User: What chemical problem does this site on the glutathione S-transferase from Candidatus Liptonbacteria pose for an 86-residue helical minibinder?

Target sequence, possibly a single domain: MQTKKQNQKIILHACTKADWQKAQKDQEYKVSSLDSEGFIHCSEADTIIGVANSHWKGRLDLVLLIIDSVKVKSEIKYELDPKGGKIYPHIYGPLNLDAVIKVKDFLPNSNGIFDKSSLSFLKTKTAV

Starting binder: SKRAERMIRKTLEKIYQRYKKFFDKKLASDDEEDREKAKEVMRKLLMNNLDVRKLEKMGYTEEEIEETVSSVVDEVAAIKRKEVQQ

Predicted structure:
Amino acid sequence: MQTKKQNQKIILHACTKADWQKAQKDQEYKVSSLDSEGFIHCSEADTIIGVANSHWKGRLDLVLLIIDSVKVKSEIKYELDPKGGKIYPHIYGPLNLDAVIKVKDFLPNSNGIFDKSSLSFLKTKTAV
Amino acid sequence: SKRAERMIRKTLEKIYQRYKKFFDKKLASDDEEDREKAKEVMRKLLMNNLDVRKLEKMGYTEEEIEETVSSVVDEVAAIKRKEVQQ
């Protein structure tokens, strides 16, 4: 069953540790963007750092949800942000927790800036 | 191969119309980097929004799908650029 092309597409979502703890209690993840925009904002490995530095510089209370998109029950749409020319996954509904395959601390460097070291847990052992 | 191509073309047309202002602007540009950006976005949106499971059930490998997507994107980008330069 190990074909790389069909089984897994990893998408990423940053939230506070408190929001993740609430989701575990509620047995689903919801965020205010569901009400205001209709979807949960997600990223991929190549876009999450830019998003983090735009919104969360210096934050020390974040976790990164590593999500297996195949397991997500709500519809996922990949949508273009025309201003930046970048494509982001959007989850149109609550996030079922069994789609979250890992949860890791998501930390900036000593200057409060997120960089590649913030994602070291996603790389091979040689990238640590 | 003709069936996969038709499905890809239909999906690309929907994508193009949804983001028409972005694509028209990039494809009309004299800067090759802008035109290549448009094609890159088309390929990525196609690969992420195609019903890959349906295409694989039809007997296509991911490599074959990627090759067809790239070919269709190149063709459609050239056609659309000509149209926007009128």
């Amino acid at each position: 069953m190990q074909t790389k092309k069909q089984n897994q597409k990893i998408i990423l979502h940053a939230c506070t540790k408190a929001d993740w703890q609430k989701a575990q209690k509620d047995q689903e993840y919801k965020v205010s963007s569901l009400d205001s925009e209709g979807f949960i904002h997600c990223s991929e490995a190549d876009t999450i750092i830019g998003v983090a530095n735009s919104h969360w510089k210096g934050r020390l209370d974040l976790v990164l949800l590593i999500i297996d998109s195949v397991k997500v029950k709500s519809e996922i749409k990949y949508e273009l942000d025309p201003k930046g020319g970048k494509i982001y996954p959007h989850i149109y509904g609550p996030l079922n927790l069994d789609a979250v395959i890992k949860v890791k601390d998501f930390l900036p460097n000593s200057n409060g800036i997120f960089d590649k070291s913030s994602l070291s847990f996603l790389k091979t052992k040689t990238a640590v | 191969s003709k069936r996969a191509e038709r499905m890809i073309r239909k999906t690309l047309e929907k994508i193009y119309q949804r983001y028409k202002k972005f694509f028209d602007k990039k494809l009309a540009s004299d800067d090759e980097e802008d035109r290549e950006k448009a094609k890159e976005v088309m390929r990525k949106l196609l690969m992420n929004n195609l019903d890959v499971r349906k295409l694989e059930k039809m007997g296509y490998t991911e490599e074959e799908i990627e090759e067809t997507v790239s070919s269709v994107v190149d063709e459609v980008a050239a056609i659309k650029r000509k149209e926007v330069q009128q």

Expert: The site mixes nonpolar side chains, charges and exposed backbone. Target strands present Y78, L80 and I87 alongside the acidic E79, with P82 in a nearby loop. A binder has to cover the greasy patches while satisfying any polar groups it takes away from water. All structures and binding effects here are computed, and it would take experiments to confirm them.

User: What does the replacement E62Y do to the starting binder?

Expert: Predicted affinity is essentially unchanged. Glutamate in the binder's fifth helix lies against target K5, and tyrosine does the same, which suggests the negative charge matters little here. The starting design remains the current lead.

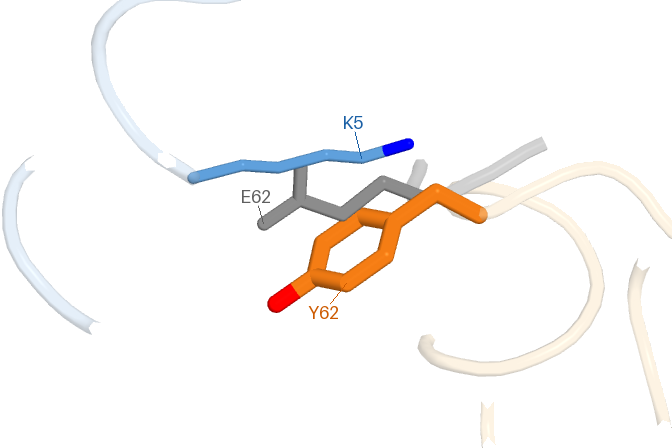
E62Y beside target K5, with the old side chain in gray, the new one in orange and target residues in blue. In every panel, a dashed line is a polar contact in that particular model; the description keeps to bonds found in a majority of the models.

User: How does K44F fare?

Expert: It comes out behind in the prediction. Lysine in the binder's third helix rests on target I87, and phenylalanine reaches Y78 as well. However, the binder shifts and its E62 leaves target K5. The added nonpolar contact apparently does not make up for the rearrangement.

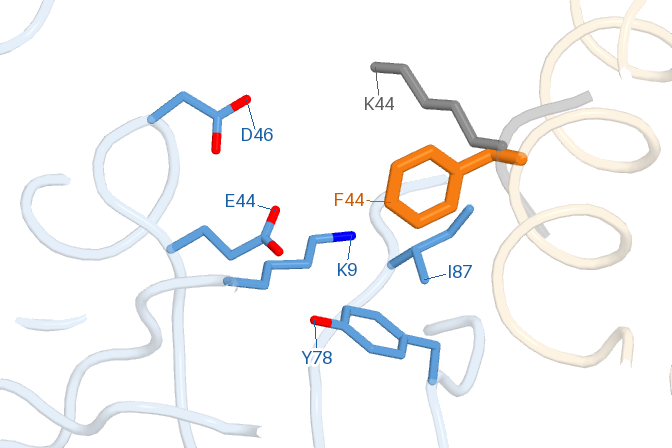
K44F with target K9, E44, D46, Y78 and I87.

User: What about E56D?

Expert: The mutant is level with the current lead by the score and is not adopted. This glutamate in the fourth helix has no lasting contact with the target, and the shorter aspartate only grazes target Q2 and T3.

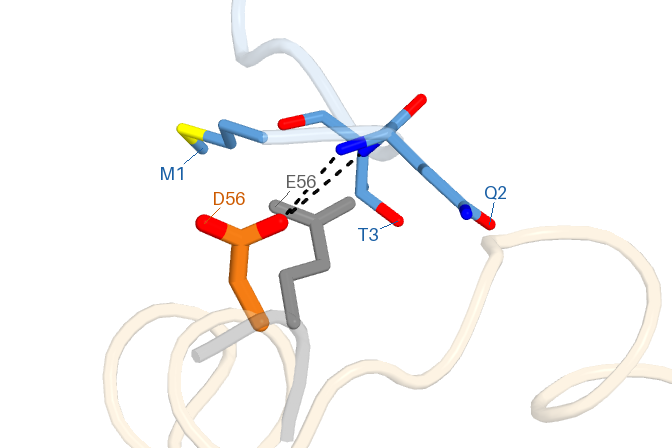
E56D near target M1, Q2 and T3, with the old binder laid onto the new pose.

User: And R18H together with L45V?

Expert: Predicted affinity falls sharply. In the current lead, R18 in the first helix forms a salt bridge with target E79, while L45 in the third sits against target I87. Both replacements shorten the reach of the side chain, but the mutant has no reliable placement, and their effects cannot be separated.

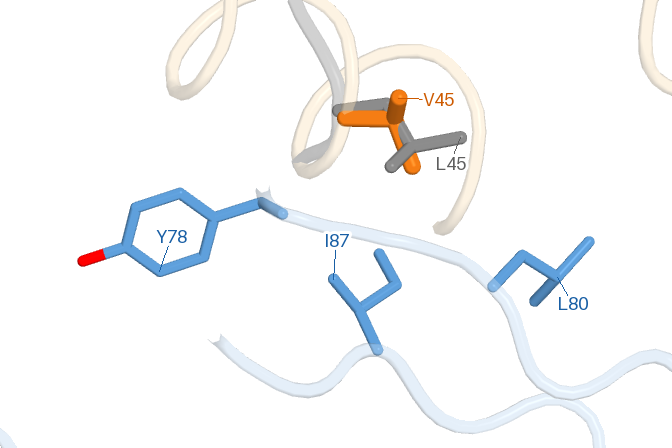
L45V near target Y78, L80 and I87, with the mutant laid onto the earlier design's pose.

User: What happens with F22Q?

Expert: It is predicted to be damaging. The phenylalanine in the second helix covers target L80, P82 and G85, whereas glutamine just brushes L80 and P82. The binder moves, and its K37 loses a hydrogen bond to the target's G85 backbone. A flexible amide is probably a poor substitute for a broad ring on this surface.

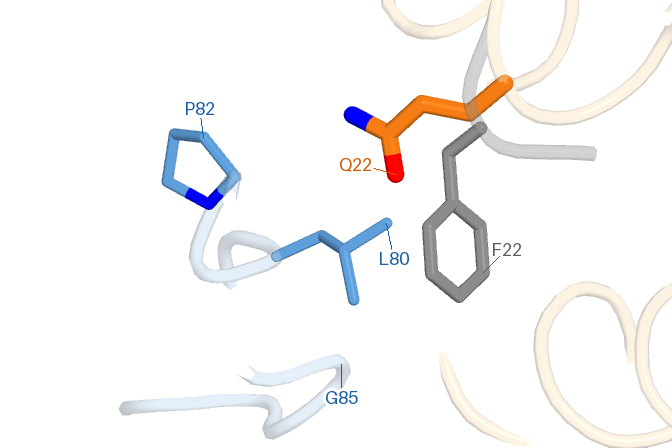
F22Q with target L80, P82 and G85.

User: How does the mutant with R18M and Y19P compare?

Expert: It is far inferior by the score, and no dependable binding arrangement emerges. Methionine cannot keep the salt bridge to target E79. Proline removes a loop tyrosine that lies against target L80 and hydrogen-bonds to its backbone, and it also constrains the binder's chain. Either replacement could be responsible.

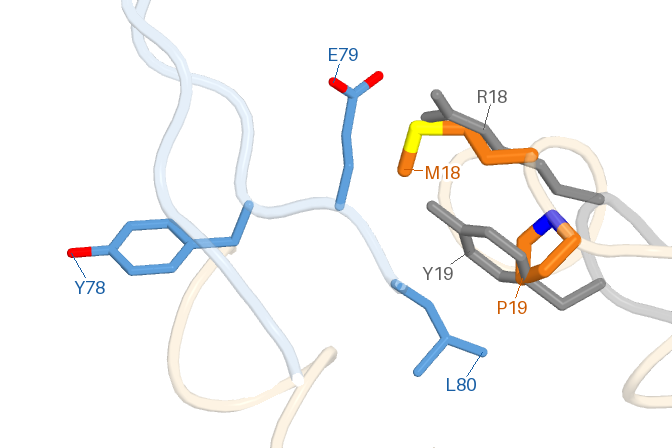
Y19P and R18M with target Y78, E79 and L80.

User: What does Y19V do alone?

Expert: It comes out far behind in the prediction. Valine branches close to the backbone and has no polar group, so it may suit this loop poorly. With the mutant's position on the target uncertain, that remains a guess.

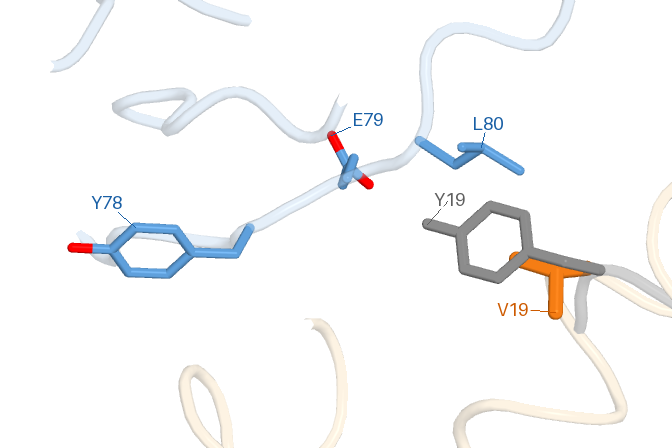
Y19V with target Y78, E79 and L80.

User: And Y19D?

Expert: Predicted affinity rises, and this mutant becomes the current lead. Aspartate still touches target L80, although tyrosine's hydrogen bond to that backbone is gone. The binder resettles, bringing its N49 against target Y78 and its E62 away from target K5. The gain may come from this new seating, as the contacts at position 19 do not explain it. It also shows that losing tyrosine cannot by itself account for the valine result.

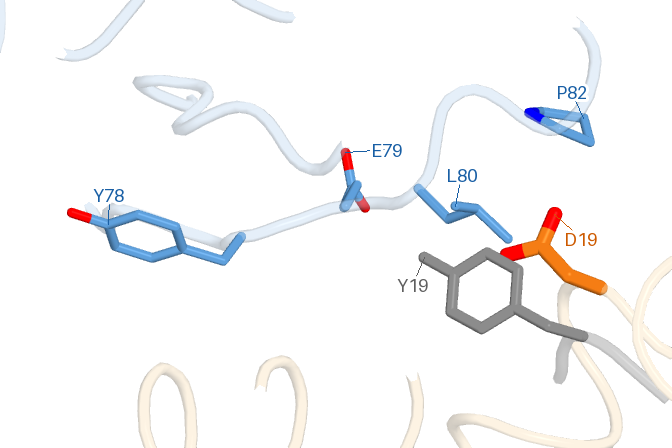
Y19D with target Y78, E79, L80 and P82.

User: What comes of adding F22W and K37M?

Expert: The pair is predicted to be tolerated, without a gain, so neither is kept. In a shifted pose, tryptophan lies on target L80 and P82 and hydrogen-bonds to the P82 backbone. Methionine, in the third helix, gives up lysine's hydrogen bond to the target's G85 backbone. One effect may offset the other.

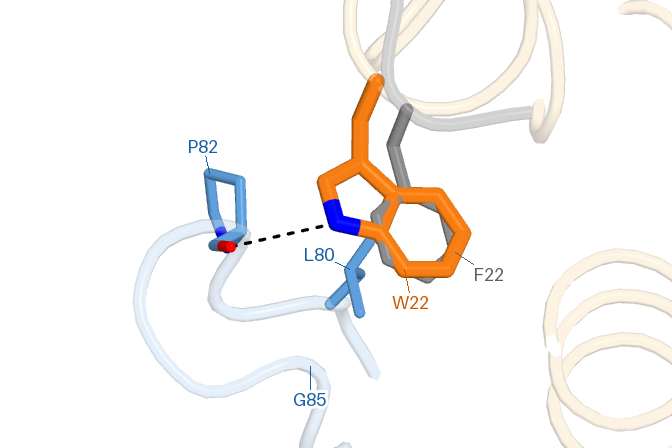
F22W with target L80, P82 and G85.

User: How about N49F?

Expert: Predicted affinity drops steeply. The asparagine in the third helix rests against target Y78 and hydrogen-bonds to its backbone. Phenylalanine cannot make that bond and hardly reaches Y78, and binder L45 loses touch with target E79. A compact polar group seems to suit this stretch of strand better.

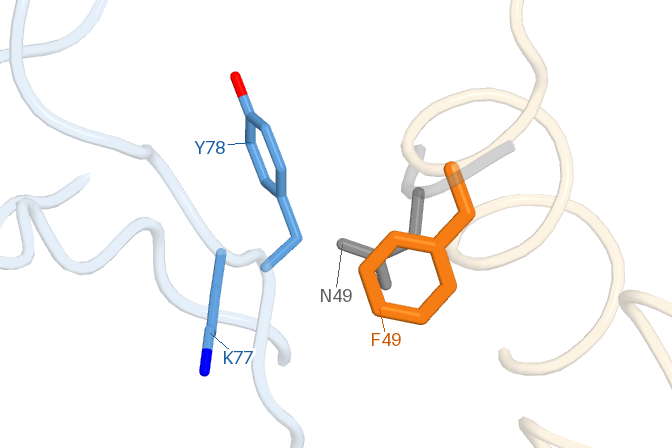
N49F with target K77 and Y78.

User: What is the result of R18Q with L45N?

Expert: The mutant comes out about even in the prediction, and the current lead stands. Glutamine loses arginine's salt bridge to target E79 and its hydrogen bond to the L80 backbone, only skimming E75. Leucine had spanned target Y78, E79 and I87, while asparagine concentrates on Y78 and hydrogen-bonds to its backbone.

The binder also moves. Its D19 and V41 leave target L80, its F22 leaves target P82, and D19 approaches the like charge of target E79. Meanwhile binder K37 and E40 meet target L80 and I87, respectively. These new contacts may compensate for the losses.

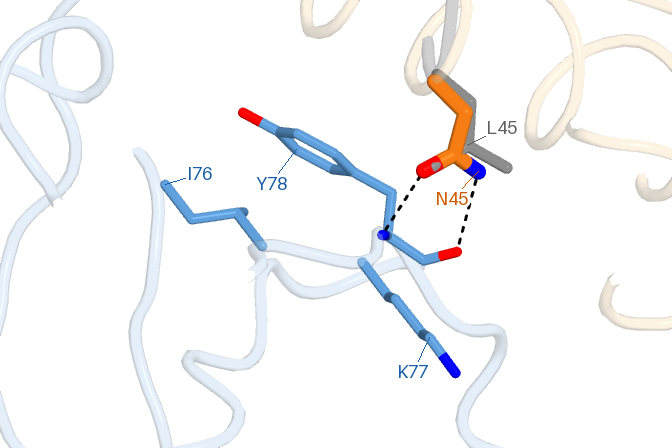
L45N with target I76, K77 and Y78, with the old binder laid onto the new pose.

User: And F22R combined with E56D?

Expert: That combination is predicted to be severely damaging, and it yields no trustworthy pose. E56D was neutral in the starting design, so suspicion falls on F22R, which puts a charge where a ring covered target L80, P82 and G85. The arginine is not tested alone, however.

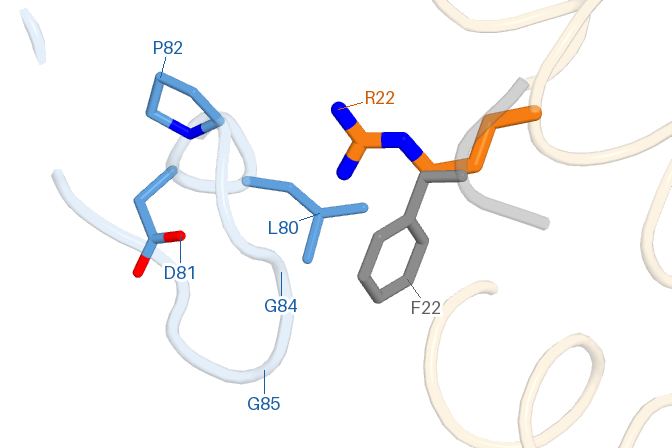
F22R with target L80, D81, P82, G84 and G85.

User: What does K44Y do?

Expert: It is superior by the score and joins D19 in the current lead. Tyrosine keeps lysine's contact with target I87, extends to Y78, and both touches and hydrogen-bonds to the target's E44. Phenylalanine also reached Y78 but lacked the hydroxyl, so that bond plausibly makes the difference. The comparison is imperfect, since K44F was made before Y19D.

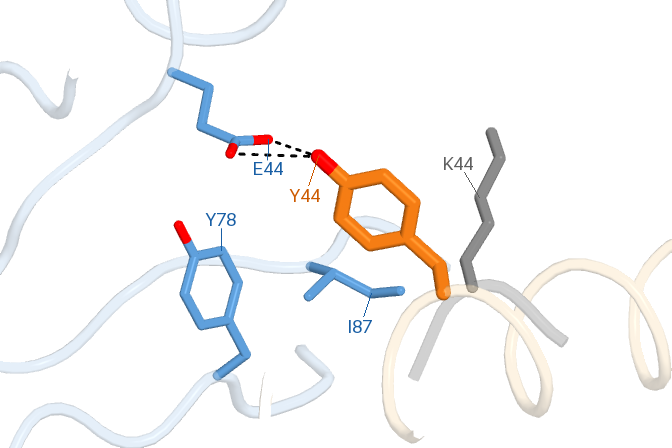
Binder K44Y with target E44, Y78 and I87.

User: How do D19R and E56K fare together?

Expert: They come out well behind in the prediction, with no credible placement on the target. Both reverse a charge. Binder D19 touches target L80, while binder E56 has no stable contact, so the long arginine is the likelier cause, though the pair cannot establish that.

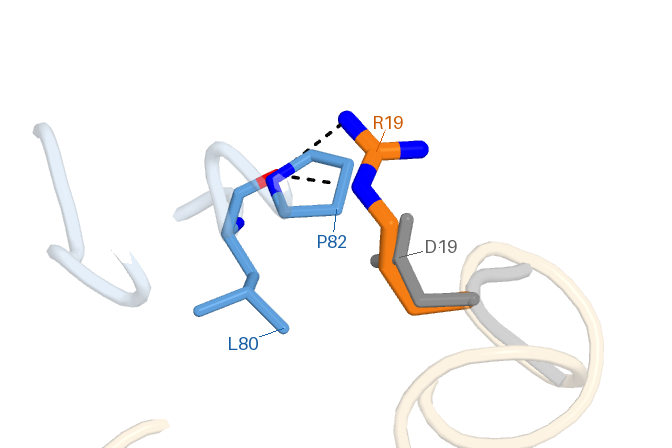
D19R with target L80 and P82.

User: What about R18D with V41M?

Expert: Predicted affinity holds roughly steady, and the pair is set aside. Aspartate loses arginine's hold on target E79 and the L80 backbone. Methionine in the third helix keeps valine's contacts with target L80 and I87 and adds G85. Binder F23 also reaches target L80, while binder K37 loses its bond to the target's G85 backbone. Extra nonpolar contact may balance the lost polar interactions, so the salt bridge appears dispensable in some settings.

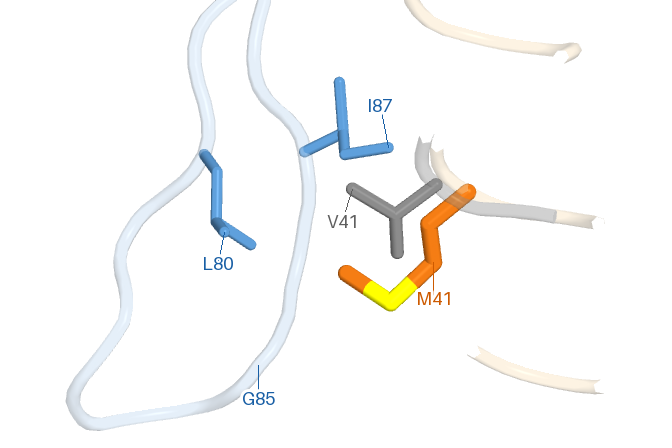
V41M with target L80, G85 and I87.

User: And D19N with F22L?

Expert: This mutant is much inferior by the score. Asparagine touches target L80 as aspartate did, but leucine keeps only L80 from the ring's footprint, leaving target P82 and G85. Binder R18 no longer lies against target E79 or bonds to the L80 backbone, and binder K37 loses its bond to target G85. The smaller side chain at 22 may loosen this region, but the lost charge at 19 could also contribute.

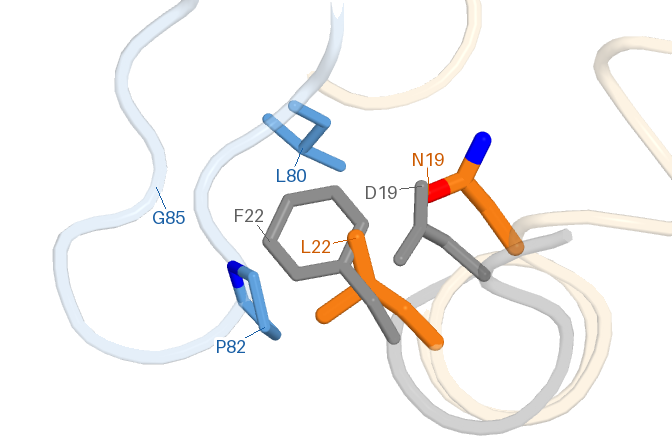
F22L and D19N with target L80, P82 and G85.

User: What happens when F22W is paired with E62Y?

Expert: The pair is predicted to be advantageous, and both replacements enter the current lead. Tryptophan covers target L80, P82 and G85, as phenylalanine did, and its ring NH can supply the new hydrogen bond to the P82 backbone. Tyrosine gives up the salt bridge that E62 makes with target K5 in the preceding lead, and only lightly touches target Q6 and N7. Tryptophan looks the likelier contributor, given that E62Y was neutral earlier, but neither is isolated in this background.

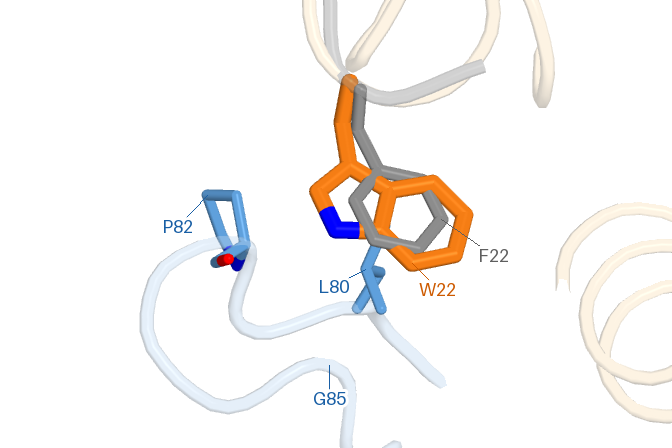
F22W with target L80, P82 and G85.

User: How does N49K compare?

Expert: Predicted affinity falls a long way. Lysine loses asparagine's contact and backbone hydrogen bond with target Y78 and finds no lasting partner. The binder shifts, and its L45 again leaves target E79. Taken with N49F, this suggests that the position needs asparagine's short reach and bonding geometry.

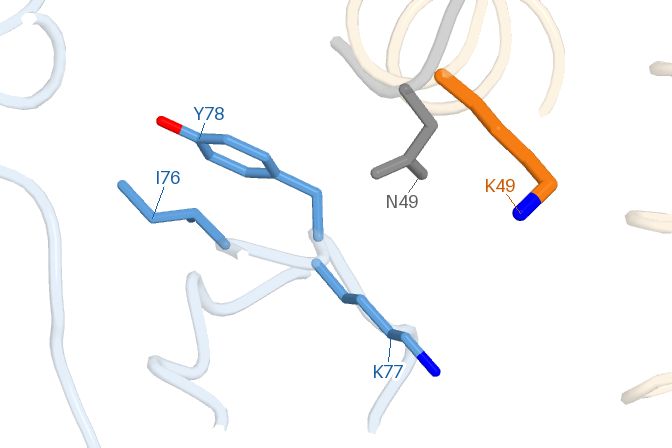
N49K with target I76, K77 and Y78.

User: And L45E?

Expert: It comes out far behind in the prediction, without a convincing pose. Leucine lies across target Y78, E79 and I87, so glutamate would put a negative charge in a partly nonpolar pocket next to another acid. Neutral asparagine was tolerated here alongside R18Q, which points to charge more than polarity as the probable problem.

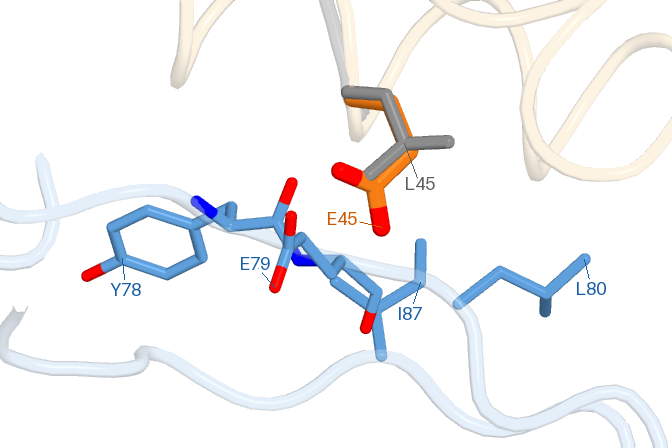
L45E near target Y78, E79, L80 and I87, with the mutant laid onto the earlier design's pose.

User: Which design is best overall, and what does this target want from a binder?

Expert: The best carries Y19D, F22W, K44Y and E62Y. It comes out far ahead of the start in the prediction, with a confidently modelled interface.

Final binder: SKRAERMIRKTLEKIYQRDKKWFDKKLASDDEEDREKAKEVMRYLLMNNLDVRKLEKMGYTYEEIEETVSSVVDEVAAIKRKEVQQ

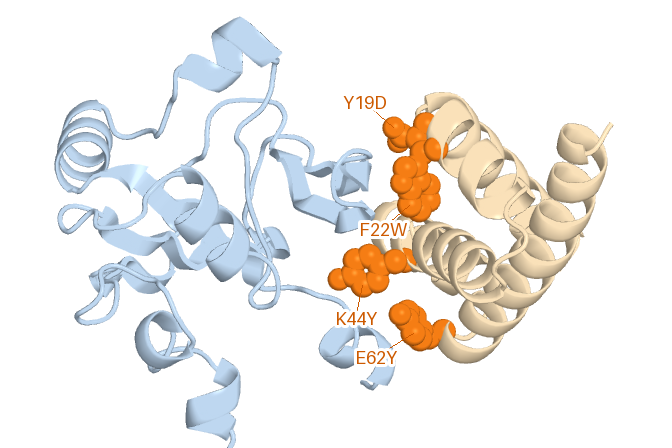
The final complex, with the target in pale blue, the binder in pale orange and side chains that differ from the start as orange spheres.

The predictions favor rings that cover the target's nonpolar patches and also offer a hydrogen bond. Binder W22 spans target L80, P82 and G85 and bonds to the P82 backbone, while binder Y44 covers target Y78 and I87 and bonds to target E44. They also favor asparagine at binder position 49, against the target's Y78 backbone, and aspartate at 19, beside target L80, although the reason for the latter is unclear.

Around these, binder L45, V41 and N48 fill in against target Y78 and I87. Binder R18 engages target E79 and the L80 backbone, and binder K37 bonds to the target's G85 backbone, but each can be exchanged at little predicted cost in certain pairs. Binder positions 56 and 62 seem peripheral.

The predictions argue against phenylalanine or lysine at binder position 49, glutamate at 45, valine at 19, phenylalanine at 44 and glutamine at 22. Leucine or arginine at 22, and proline, arginine or asparagine at 19, also look unfavorable, though that evidence comes only from paired replacements.